The most distinctive residue of this site was a phenylalanine on the target's surface, an exposed aromatic ring set in a helix beside a glycine and an arginine. Around it lay a greasy strand surface, with acidic loops at the edge. The target was the transcription elongation factor GreA/GreB C-terminal domain-containing protein from Cupriavidus, and the binder was a nanobody, numbered here sequentially along its chain. Everything below was computed: a structure prediction model's interface score, not a laboratory assay, settled each outcome, and the structures were predicted too.

Target sequence: MRNTVFLTAAEAARLRELAVSTRTAPELRRSLHAVLDRAEIRPAQALPAAVVRLHAPFLCIEVRHREHFHWRIVYPEQADFGRGWLSVLSPAGVALLGTPVGCPVRLPVEGDGQALELLVEEVLPG
Starting nanobody: QVQLVESGGGLVQAGGSLRLSCAASGRPIILLTVAWFRQAPGKEREFVAAVGPFGDREYADSVKGRFTISRDNAKNTVFLQMNSLKPEDTAVYYCAAAPQGGGIYDPDEYDYWGQGTQVTVSS

Predicted structure:
Amino acid sequence: MRNTVFLTAAEAARLRELAVSTRTAPELRRSLHAVLDRAEIRPAQALPAAVVRLHAPFLCIEVRHREHFHWRIVYPEQADFGRGWLSVLSPAGVALLGTPVGCPVRLPVEGDGQALELLVEEVLPG
Amino acid sequence: QVQLVESGGGLVQAGGSLRLSCAASGRPIILLTVAWFRQAPGKEREFVAAVGPFGDREYADSVKGRFTISRDNAKNTVFLQMNSLKPEDTAVYYCAAAPQGGGIYDPDEYDYWGQGTQVTVSS
Repeated sequence: MRNTVFLTAAEAARLRELAVSTRTAPELRRSLHAVLDRAEIRPAQALPAAVVRLHAPFLCIEVRHREHFHWRIVYPEQADFGRGWLSVLSPAGVALLGTPVGCPVRLPVEGDGQALELLVEEVLPG
Repeated sequence: QVQLVESGGGLVQAGGSLRLSCAASGRPIILLTVAWFRQAPGKEREFVAAVGPFGDREYADSVKGRFTISRDNAKNTVFLQMNSLKPEDTAVYYCAAAPQGGGIYDPDEYDYWGQGTQVTVSS
């Protein structure tokens, strides 16, 4: 769980604002700080293409049921979980940001210790 | 290929509580957006609450603070806990599901529907 998160300077600044905002729940704030601790700042043209990044659509497969999902991670005001637009403040958004293509992710889900077993298959141009 | 069966409706006095269940088969609910809608006589179906695959939840303003959506993934079941019930909550309550759609509030964005369970709140 120690993937580098690649961000532009503007993206990092925005995430830092969210991480200190009193409107962000304390547990999500701590998760954002953990993400920012892994951050590497790059110009937009130097961001790796095969890593989950803000606003770049990506394809996941849920491993057990082989279900495919088309997702993207967005700022909270853009979120629409029915469409697969995941808030960067969500547990899914925080966990998936920075994941390389081909890397598995275990994403805990609320309620009974269950987890989604995901594999990032592809990152698409935005 | 997803089947949804609602239960738990009934008659209750104002101020009372009910818990609705939506049992799903065919696909795990962890892979779906599942929502509750309700329809009173002579009215259109109205959004009540939804839960996404990641546990994100949303509620209609009219039920916030009174209703709680939850799920039990092992039982493949979504619940709606309805507290502080009012006569205006009287309706047929429908469970709906979709893998991914254009939004959560529009009934037309949901692929699968249950047959509904009646909730009646008396004065």

That phenylalanine was the target's Phe81. In the starting model, the binder's Thr33 and Asp56 (CDR1 and CDR2) and Ile104 (CDR3) all lay against it. Leu31 and Phe54 covered greasy target surface nearby, and Arg27 formed a salt bridge with the target's Glu67. This design was the first baseline; each mutant was compared with the best design so far.

The first mutant was p.Pro28Leu + p.Gln100Tyr, and its predicted binding to the target was stronger than the baseline's. Residue 28, in CDR1, touched the target's His65 before and after. In CDR3, Gln100 had lain on Arg83; Tyr100 lay against Trp71, Phe81 and Leu86 instead. An aromatic side chain plausibly suited that greasy patch, but the whole pose shifted and the two changes were not separated. This mutant became the baseline.

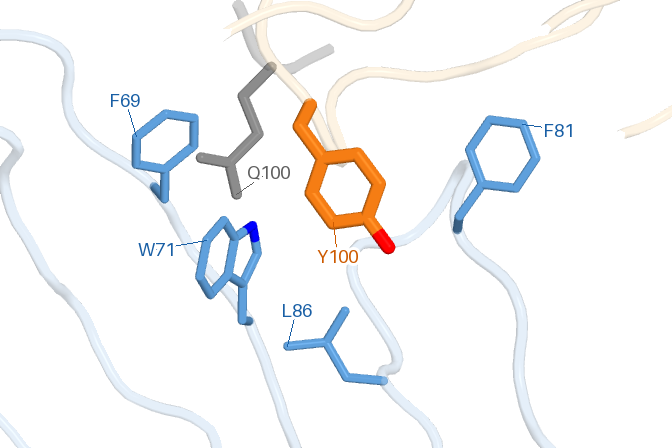
The p.Gln100Tyr change near the target's Phe69, Trp71, Phe81 and Leu86, with the old side chain gray, the new one orange, target residues blue, and the old binder laid onto the new pose. The close-ups each come from a single predicted structure, whose polar contacts are dashed; the description keeps to bonds found in a majority of the models.

Next came p.Leu31Trp + p.Gly103Arg, which the model placed far below the baseline. Leu31, in CDR1, had packed against the target's Glu62, Phe69 and Leu116, while Gly103, in CDR3, had shared a backbone hydrogen bond with Gly82. The model settled on no reliable placement for the mutant. Bulk at both positions may have been too much, though neither was tested alone. The baseline stood.

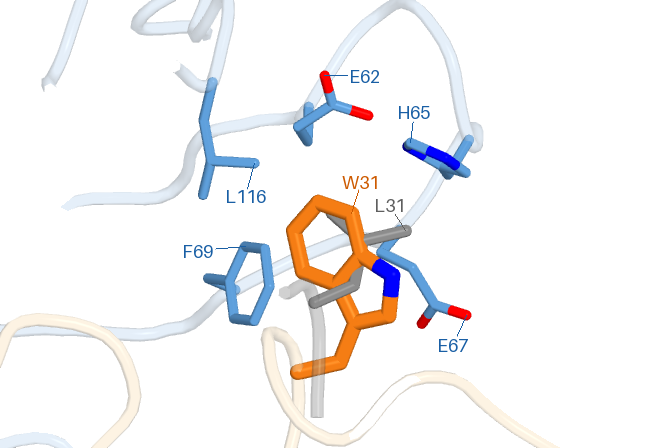
The p.Leu31Trp change near the target's Glu62, His65, Glu67, Phe69 and Leu116.

With p.Arg27Asn + p.Leu31Met + p.Tyr100Ser introduced, the predicted affinity for the target fell. Met31 still found greasy partners, including Phe69 and Leu116. But Asn27 lost Arg27's hydrogen bond to the target's Gln114, and Ser100 made only glancing contact where Tyr100 had covered Trp71, Phe81 and Leu86. The shorter side chains probably left surface uncovered. The baseline was kept.

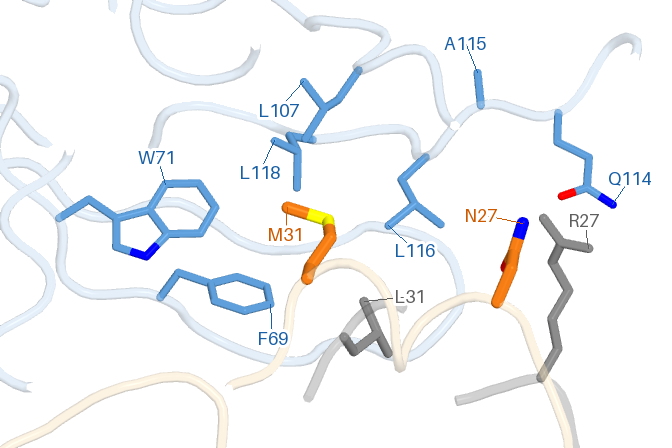
The p.Leu31Met and p.Arg27Asn changes near the target's Phe69, Trp71, Leu107, Gln114, Ala115, Leu116 and Leu118.

For predicted binding to the target, p.Leu31Asp + p.Arg57Trp + p.Pro99Glu was severely harmful. Leu31 had sat beside the target's Glu62, and Pro99, in CDR3, against Glu67. New acids there would probably have met like charge. Arg57, in CDR2, had only grazed Phe81. No trustworthy pose emerged, so the shares of blame stayed unknown, and the baseline stayed put.

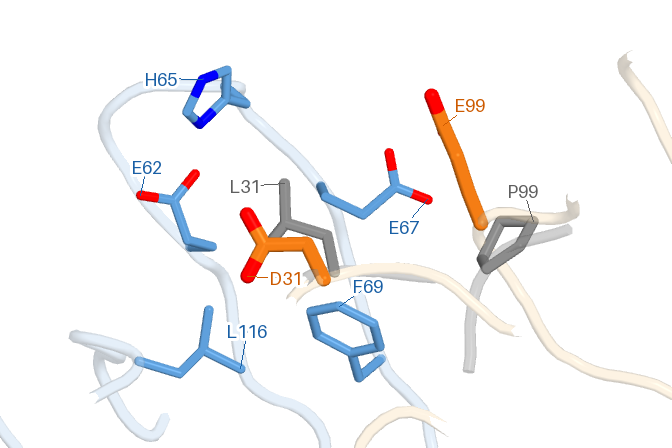
The p.Leu31Asp and p.Pro99Glu changes near the target's Glu62, His65, Glu67, Phe69 and Leu116, with the mutant laid onto the earlier design's pose.

Carrying p.Gly52Phe + p.Pro53Leu + p.Gly101Asn, the binder was predicted to be badly impaired in binding relative to the baseline. Gly52 (CDR2) had lightly touched the target's Phe81, Pro53 had no steady partner, and Gly101 (CDR3) had brushed Phe81 and its neighbors. Larger side chains may have crowded these close passages, but the model gave no dependable pose to confirm it. The baseline was unchanged.

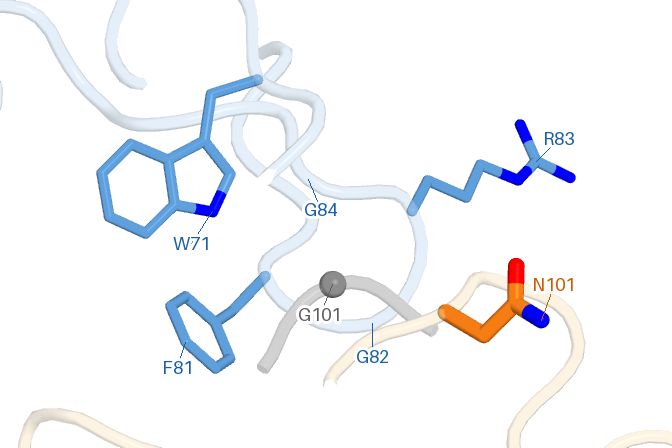
The p.Gly101Asn change near the target's Trp71, Phe81, Gly82, Arg83 and Gly84.

The mutant p.Gly55Pro + p.Arg57His + p.Tyr100Phe was checked in silico and looked like a major downgrade. Tyr100 had packed on the target's Trp71, Phe81 and Leu86, and phenylalanine kept the ring while losing the hydroxyl. In CDR2, Gly55 had no steady contact and Arg57 a faint one. With no firm pose predicted, the contacts could not say which change did the damage. The baseline remained.

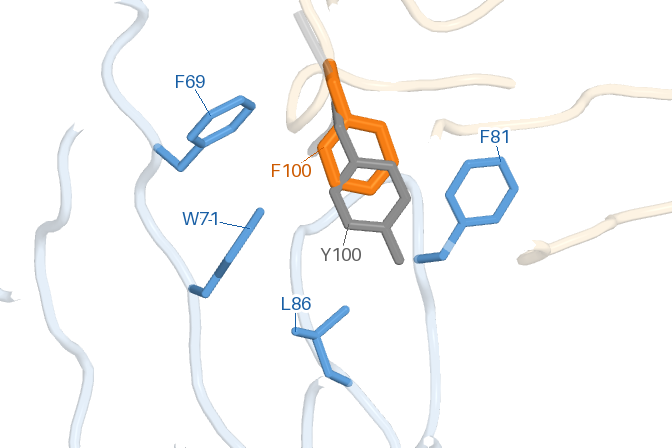
The p.Tyr100Phe change near the target's Phe69, Trp71, Phe81 and Leu86.

In p.Phe54Tyr + p.Tyr100Gln + p.Gly101Pro, modelled binding to the target was stronger than the baseline's. Phe54, in CDR2, had packed on the target's Leu86 and Ala92. Tyr54 covered Ser90, Pro91 and Ala92, and its side chain hydrogen-bonded to the backbone of Ala92. Gln100 gave up the aromatic contacts for a side-chain hydrogen bond to the backbone of His70, and Pro101 only grazed Gly82. The added polar groups probably helped, though no single change could be credited. This became the new baseline.

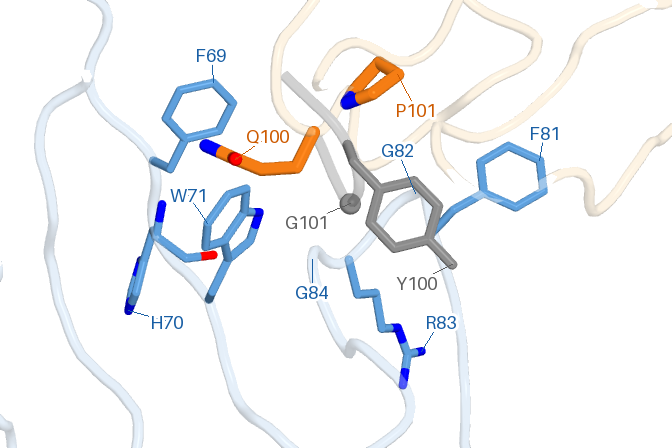
The p.Tyr100Gln and p.Gly101Pro changes near the target's Phe69, His70, Trp71, Phe81, Gly82, Arg83 and Gly84, with the old binder laid onto the new pose.

Computed scoring placed p.Ile30Ser + p.Gly103Arg far below the baseline. Ile30, in CDR1, had packed on the target's Val109 and Leu116, a greasy contact that a small polar serine would be expected to weaken. Gly103 no longer had a steady partner in this baseline. The model offered no reliable pose, so the fault could not be assigned. The baseline held.

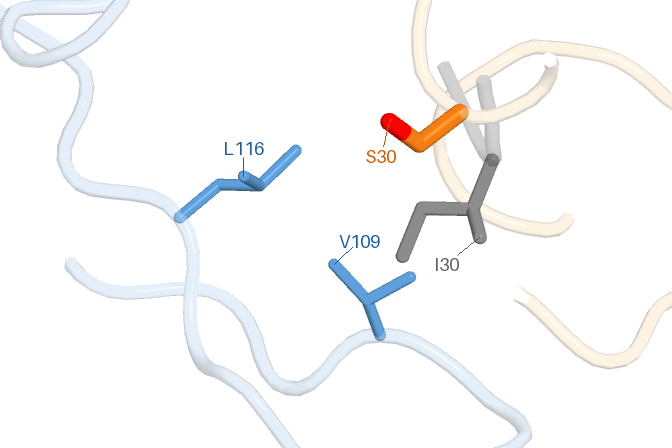
The p.Ile30Ser change near the target's Val109 and Leu116.

With p.Pro53Leu + p.Tyr54Phe + p.Gly102Ile introduced, the predicted affinity fell sharply. Phe54 reached the target's Trp71, Leu86 and Leu107 but lost the hydrogen bond to Ala92. Gly102, in CDR3, had shared a backbone hydrogen bond with Gly82, and Ile102 merely grazed it. Leu53 gained contact with Phe69, and Arg27 regained its salt bridge with Glu67. Those gains evidently did not make up for the losses in this shifted pose. The baseline was retained.

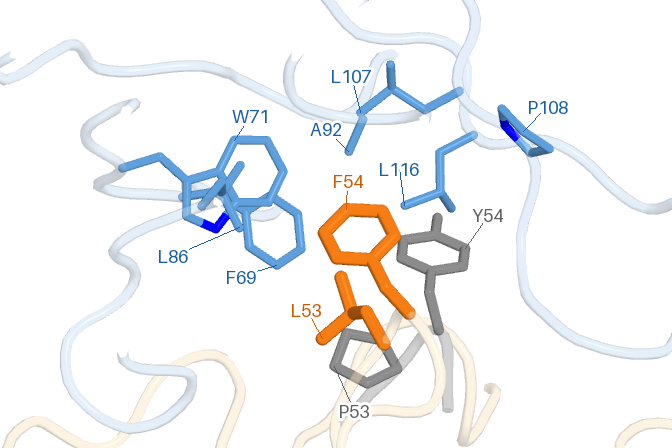
The p.Tyr54Phe and p.Pro53Leu changes near the target's Phe69, Trp71, Leu86, Ala92, Leu107, Pro108 and Leu116, with the old binder laid onto the new pose.

For predicted binding, p.Tyr54Phe + p.Gly102Ile + p.Ile104Leu was strongly harmful. Phe54 still lay on the target's Leu86, Ser90 and Ala92 but, without a hydroxyl, could not keep the side-chain hydrogen bond. Ile102 lost all steady contact, including the backbone bond to Gly82. Leu104, in CDR3, packed on Phe81 just as Ile104 had. The baseline carried on.

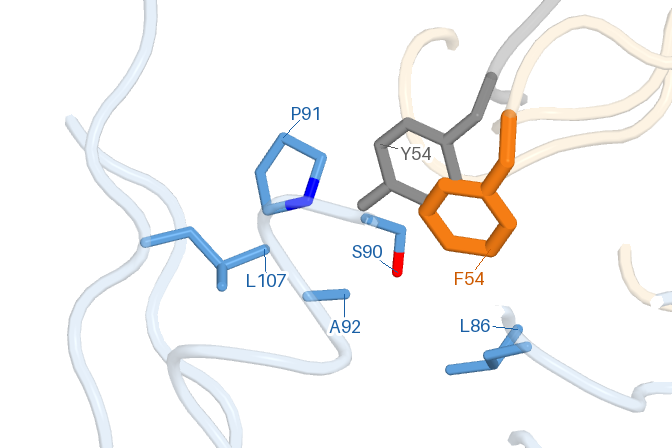
The p.Tyr54Phe change near the target's Leu86, Ser90, Pro91, Ala92 and Leu107.

Carrying p.Arg27Val + p.Glu58Trp + p.Gln100Leu, the binder was predicted to be far worse at binding than the baseline. Arg27 had hydrogen-bonded to the backbones of the target's Glu110 and Asp112, and Gln100 to that of His70. Neither valine nor leucine has a side chain able to do so, which probably contributed. Glu58, in CDR2, had barely met Phe81. No solid pose was found, and the baseline stayed.

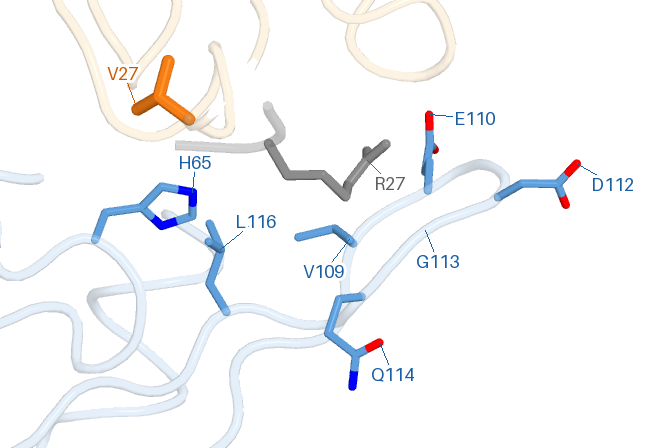
The p.Arg27Val change near the target's His65, Val109, Glu110, Asp112, Gly113, Gln114 and Leu116, with the mutant laid onto the earlier design's pose.

The mutant p.Ile30Pro + p.Asp56Leu + p.Pro99Ala was checked in silico and looked like a severe downgrade. Ile30 had packed on the target's Val109 and Leu116, Asp56 on Phe81, and Pro99 on Glu67 and Phe69. Alanine is smaller than proline and probably covered less. The predicted pose was too uncertain to divide the loss among the three. The baseline was not replaced.

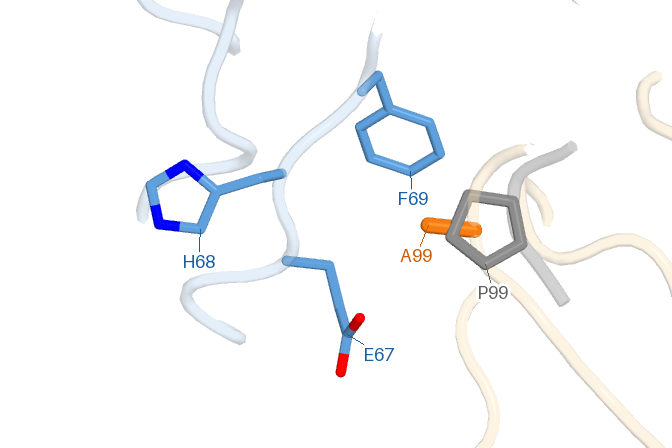
The p.Pro99Ala change near the target's Glu67, His68 and Phe69.

For p.Gly52Asn + p.Tyr54Phe, modelled binding to the target was far weaker than the baseline's. Asn52 packed on the target's Phe81, more firmly than Gly52 had. Phe54 turned to Trp71, Ala92, Leu107 and Leu116 in a shifted pose, and the hydrogen bond to Ala92 was gone. Losing that polar contact may have mattered, though asparagine's part was not isolated. The baseline persisted.

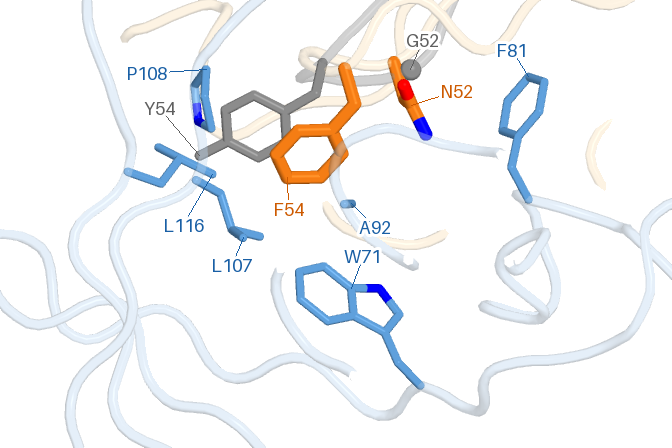
The p.Tyr54Phe and p.Gly52Asn changes near the target's Trp71, Phe81, Ala92, Leu107, Pro108 and Leu116, with the old binder laid onto the new pose.

Computed scoring placed p.Pro99Leu + p.Gln100Gly + p.Gly102Ser far below the baseline. All three lay in CDR3. Pro99 had packed on the target's Glu67 and Phe69, Gln100 had held His70's backbone, and Gly102 had shared a backbone bond with Gly82. Glycine at 100 has no side chain to make that hydrogen bond, a likely part of the loss. The pose was unreliable, and the baseline was left alone.

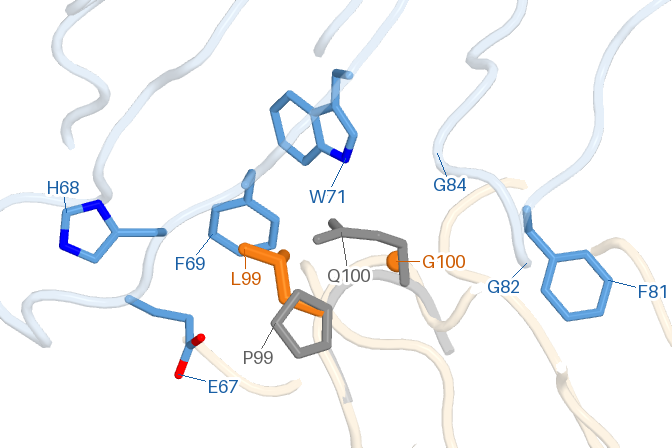
The p.Pro99Leu and p.Gln100Gly changes near the target's Glu67, His68, Phe69, Trp71, Phe81, Gly82 and Gly84, with the mutant laid onto the earlier design's pose.

With p.Ile30Ser + p.Thr33Ile + p.Ile104Leu introduced, the predicted affinity for the target rose. Ser30 only skimmed Val109 and Leu116, where Ile30 had packed. Ile33, in CDR1, still lay on Phe81, and Leu104 touched both Phe81 and Gly82. Greasier side chains around the target's aromatic ring probably outweighed the weaker contact at 30, though the three were not separated. This mutant became the baseline.

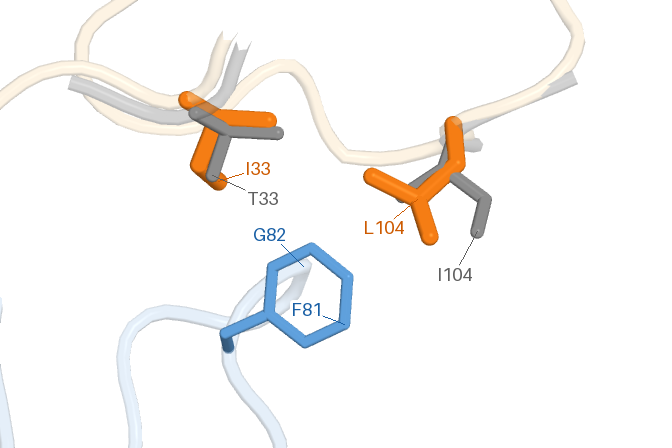
The p.Ile104Leu and p.Thr33Ile changes near the target's Phe81 and Gly82.

For predicted binding, p.Tyr54Phe + p.Glu58Lys was strongly harmful. Lys58 packed on the target's Phe81, which Glu58 had barely met. Phe54 held Ala92 and Leu107 but lost Ser90, Pro91 and the hydrogen bond to Ala92's backbone. The missing hydroxyl was a plausible cause, with lysine's effect unresolved. The baseline was preserved.

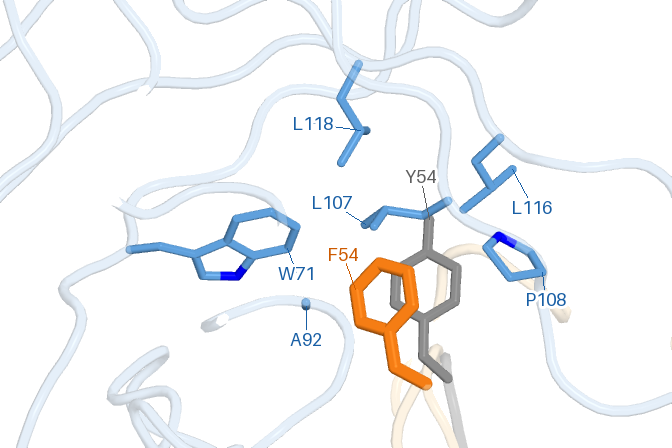
The p.Tyr54Phe change near the target's Trp71, Ala92, Leu107, Pro108, Leu116 and Leu118, with the old binder laid onto the new pose.

Carrying p.Tyr54Phe + p.Pro101Gly, the binder was predicted to be impaired in binding relative to the baseline. Gly101 gained a backbone hydrogen bond with the target's Gly82, and Arg27 a salt bridge with Glu67. Phe54 kept Leu86 and Ala92 but again lacked the side-chain hydrogen bond. The new polar contacts did not compensate, and the two changes could not be told apart. The baseline endured.

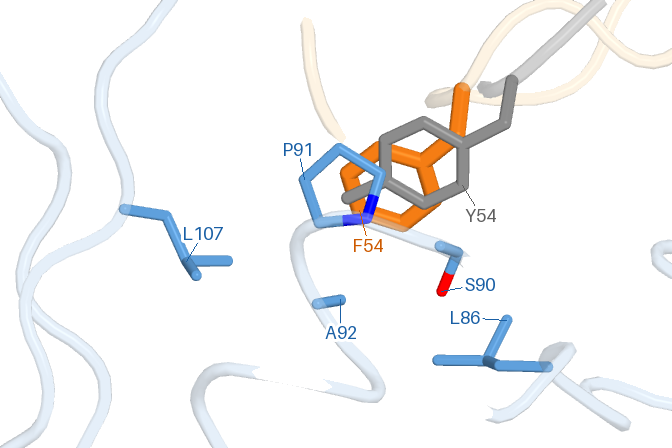
The p.Tyr54Phe change near the target's Leu86, Ser90, Pro91, Ala92 and Leu107.

The mutant p.Ile29Ser + p.Pro53Leu + p.Gly103Arg was checked in silico and looked like a major downgrade. None of the three positions had a steady target contact before or after. Elsewhere, Arg27 lost Val109, Leu32 lost Phe69 and Ala74 lost Glu110, while Gly102 gained a backbone bond with Gly82. These contacts did not fully explain so large a drop. The baseline stood.

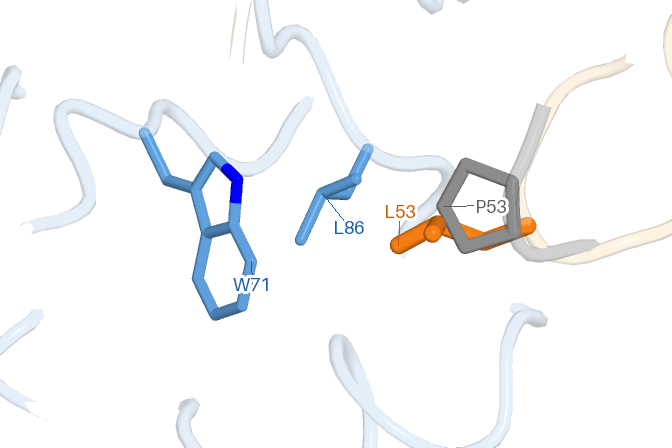
The p.Pro53Leu change near the target's Trp71 and Leu86.

The overall best was therefore p.Ile30Ser + p.Thr33Ile + p.Ile104Leu, built on the earlier gains and predicted to bind far better than the starting design.

Final nanobody: QVQLVESGGGLVQAGGSLRLSCAASGRLISLLIVAWFRQAPGKEREFVAAVGPYGDREYADSVKGRFTISRDNAKNTVFLQMNSLKPEDTAVYYCAAAPQPGGLYDPDEYDYWGQGTQVTVSS

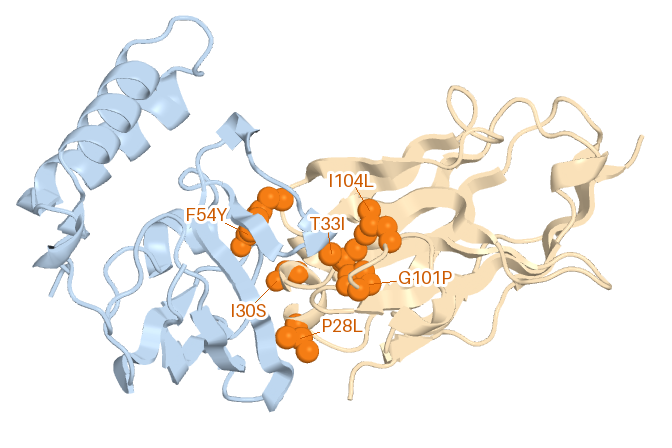
The whole final complex, with the target pale blue, the binder pale orange, and the side chains that differ from the start as orange spheres.

What did this target want from a binder? Around its Phe81, the predictions favored greasy side chains at 33 and 104, with Asp56 alongside. At 31, leucine suited the greasy strand surface; tryptophan, methionine and aspartate all came in losing mutants. At 54, they favored tyrosine, which paired ring contact with a hydrogen bond to Ala92. Every return to phenylalanine lost that bond and scored worse, though always with a companion change. At 27, arginine served the acidic loop better than asparagine or valine did in their mixtures.

Position 100 was subtler: tyrosine and glutamine each appeared in winning mutants, while serine, phenylalanine, leucine and glycine appeared in losing ones, so no single property explained it. Serine at 30 lost in one combination and won in another, so its company mattered. At 99, proline was favored over glutamate, alanine and leucine. The predictions advised against bulk at glycines 52, 102 and 103, leucine at 53, and new acids facing Glu62 and Glu67. Since those changes never came alone, these remain cautions, not rules.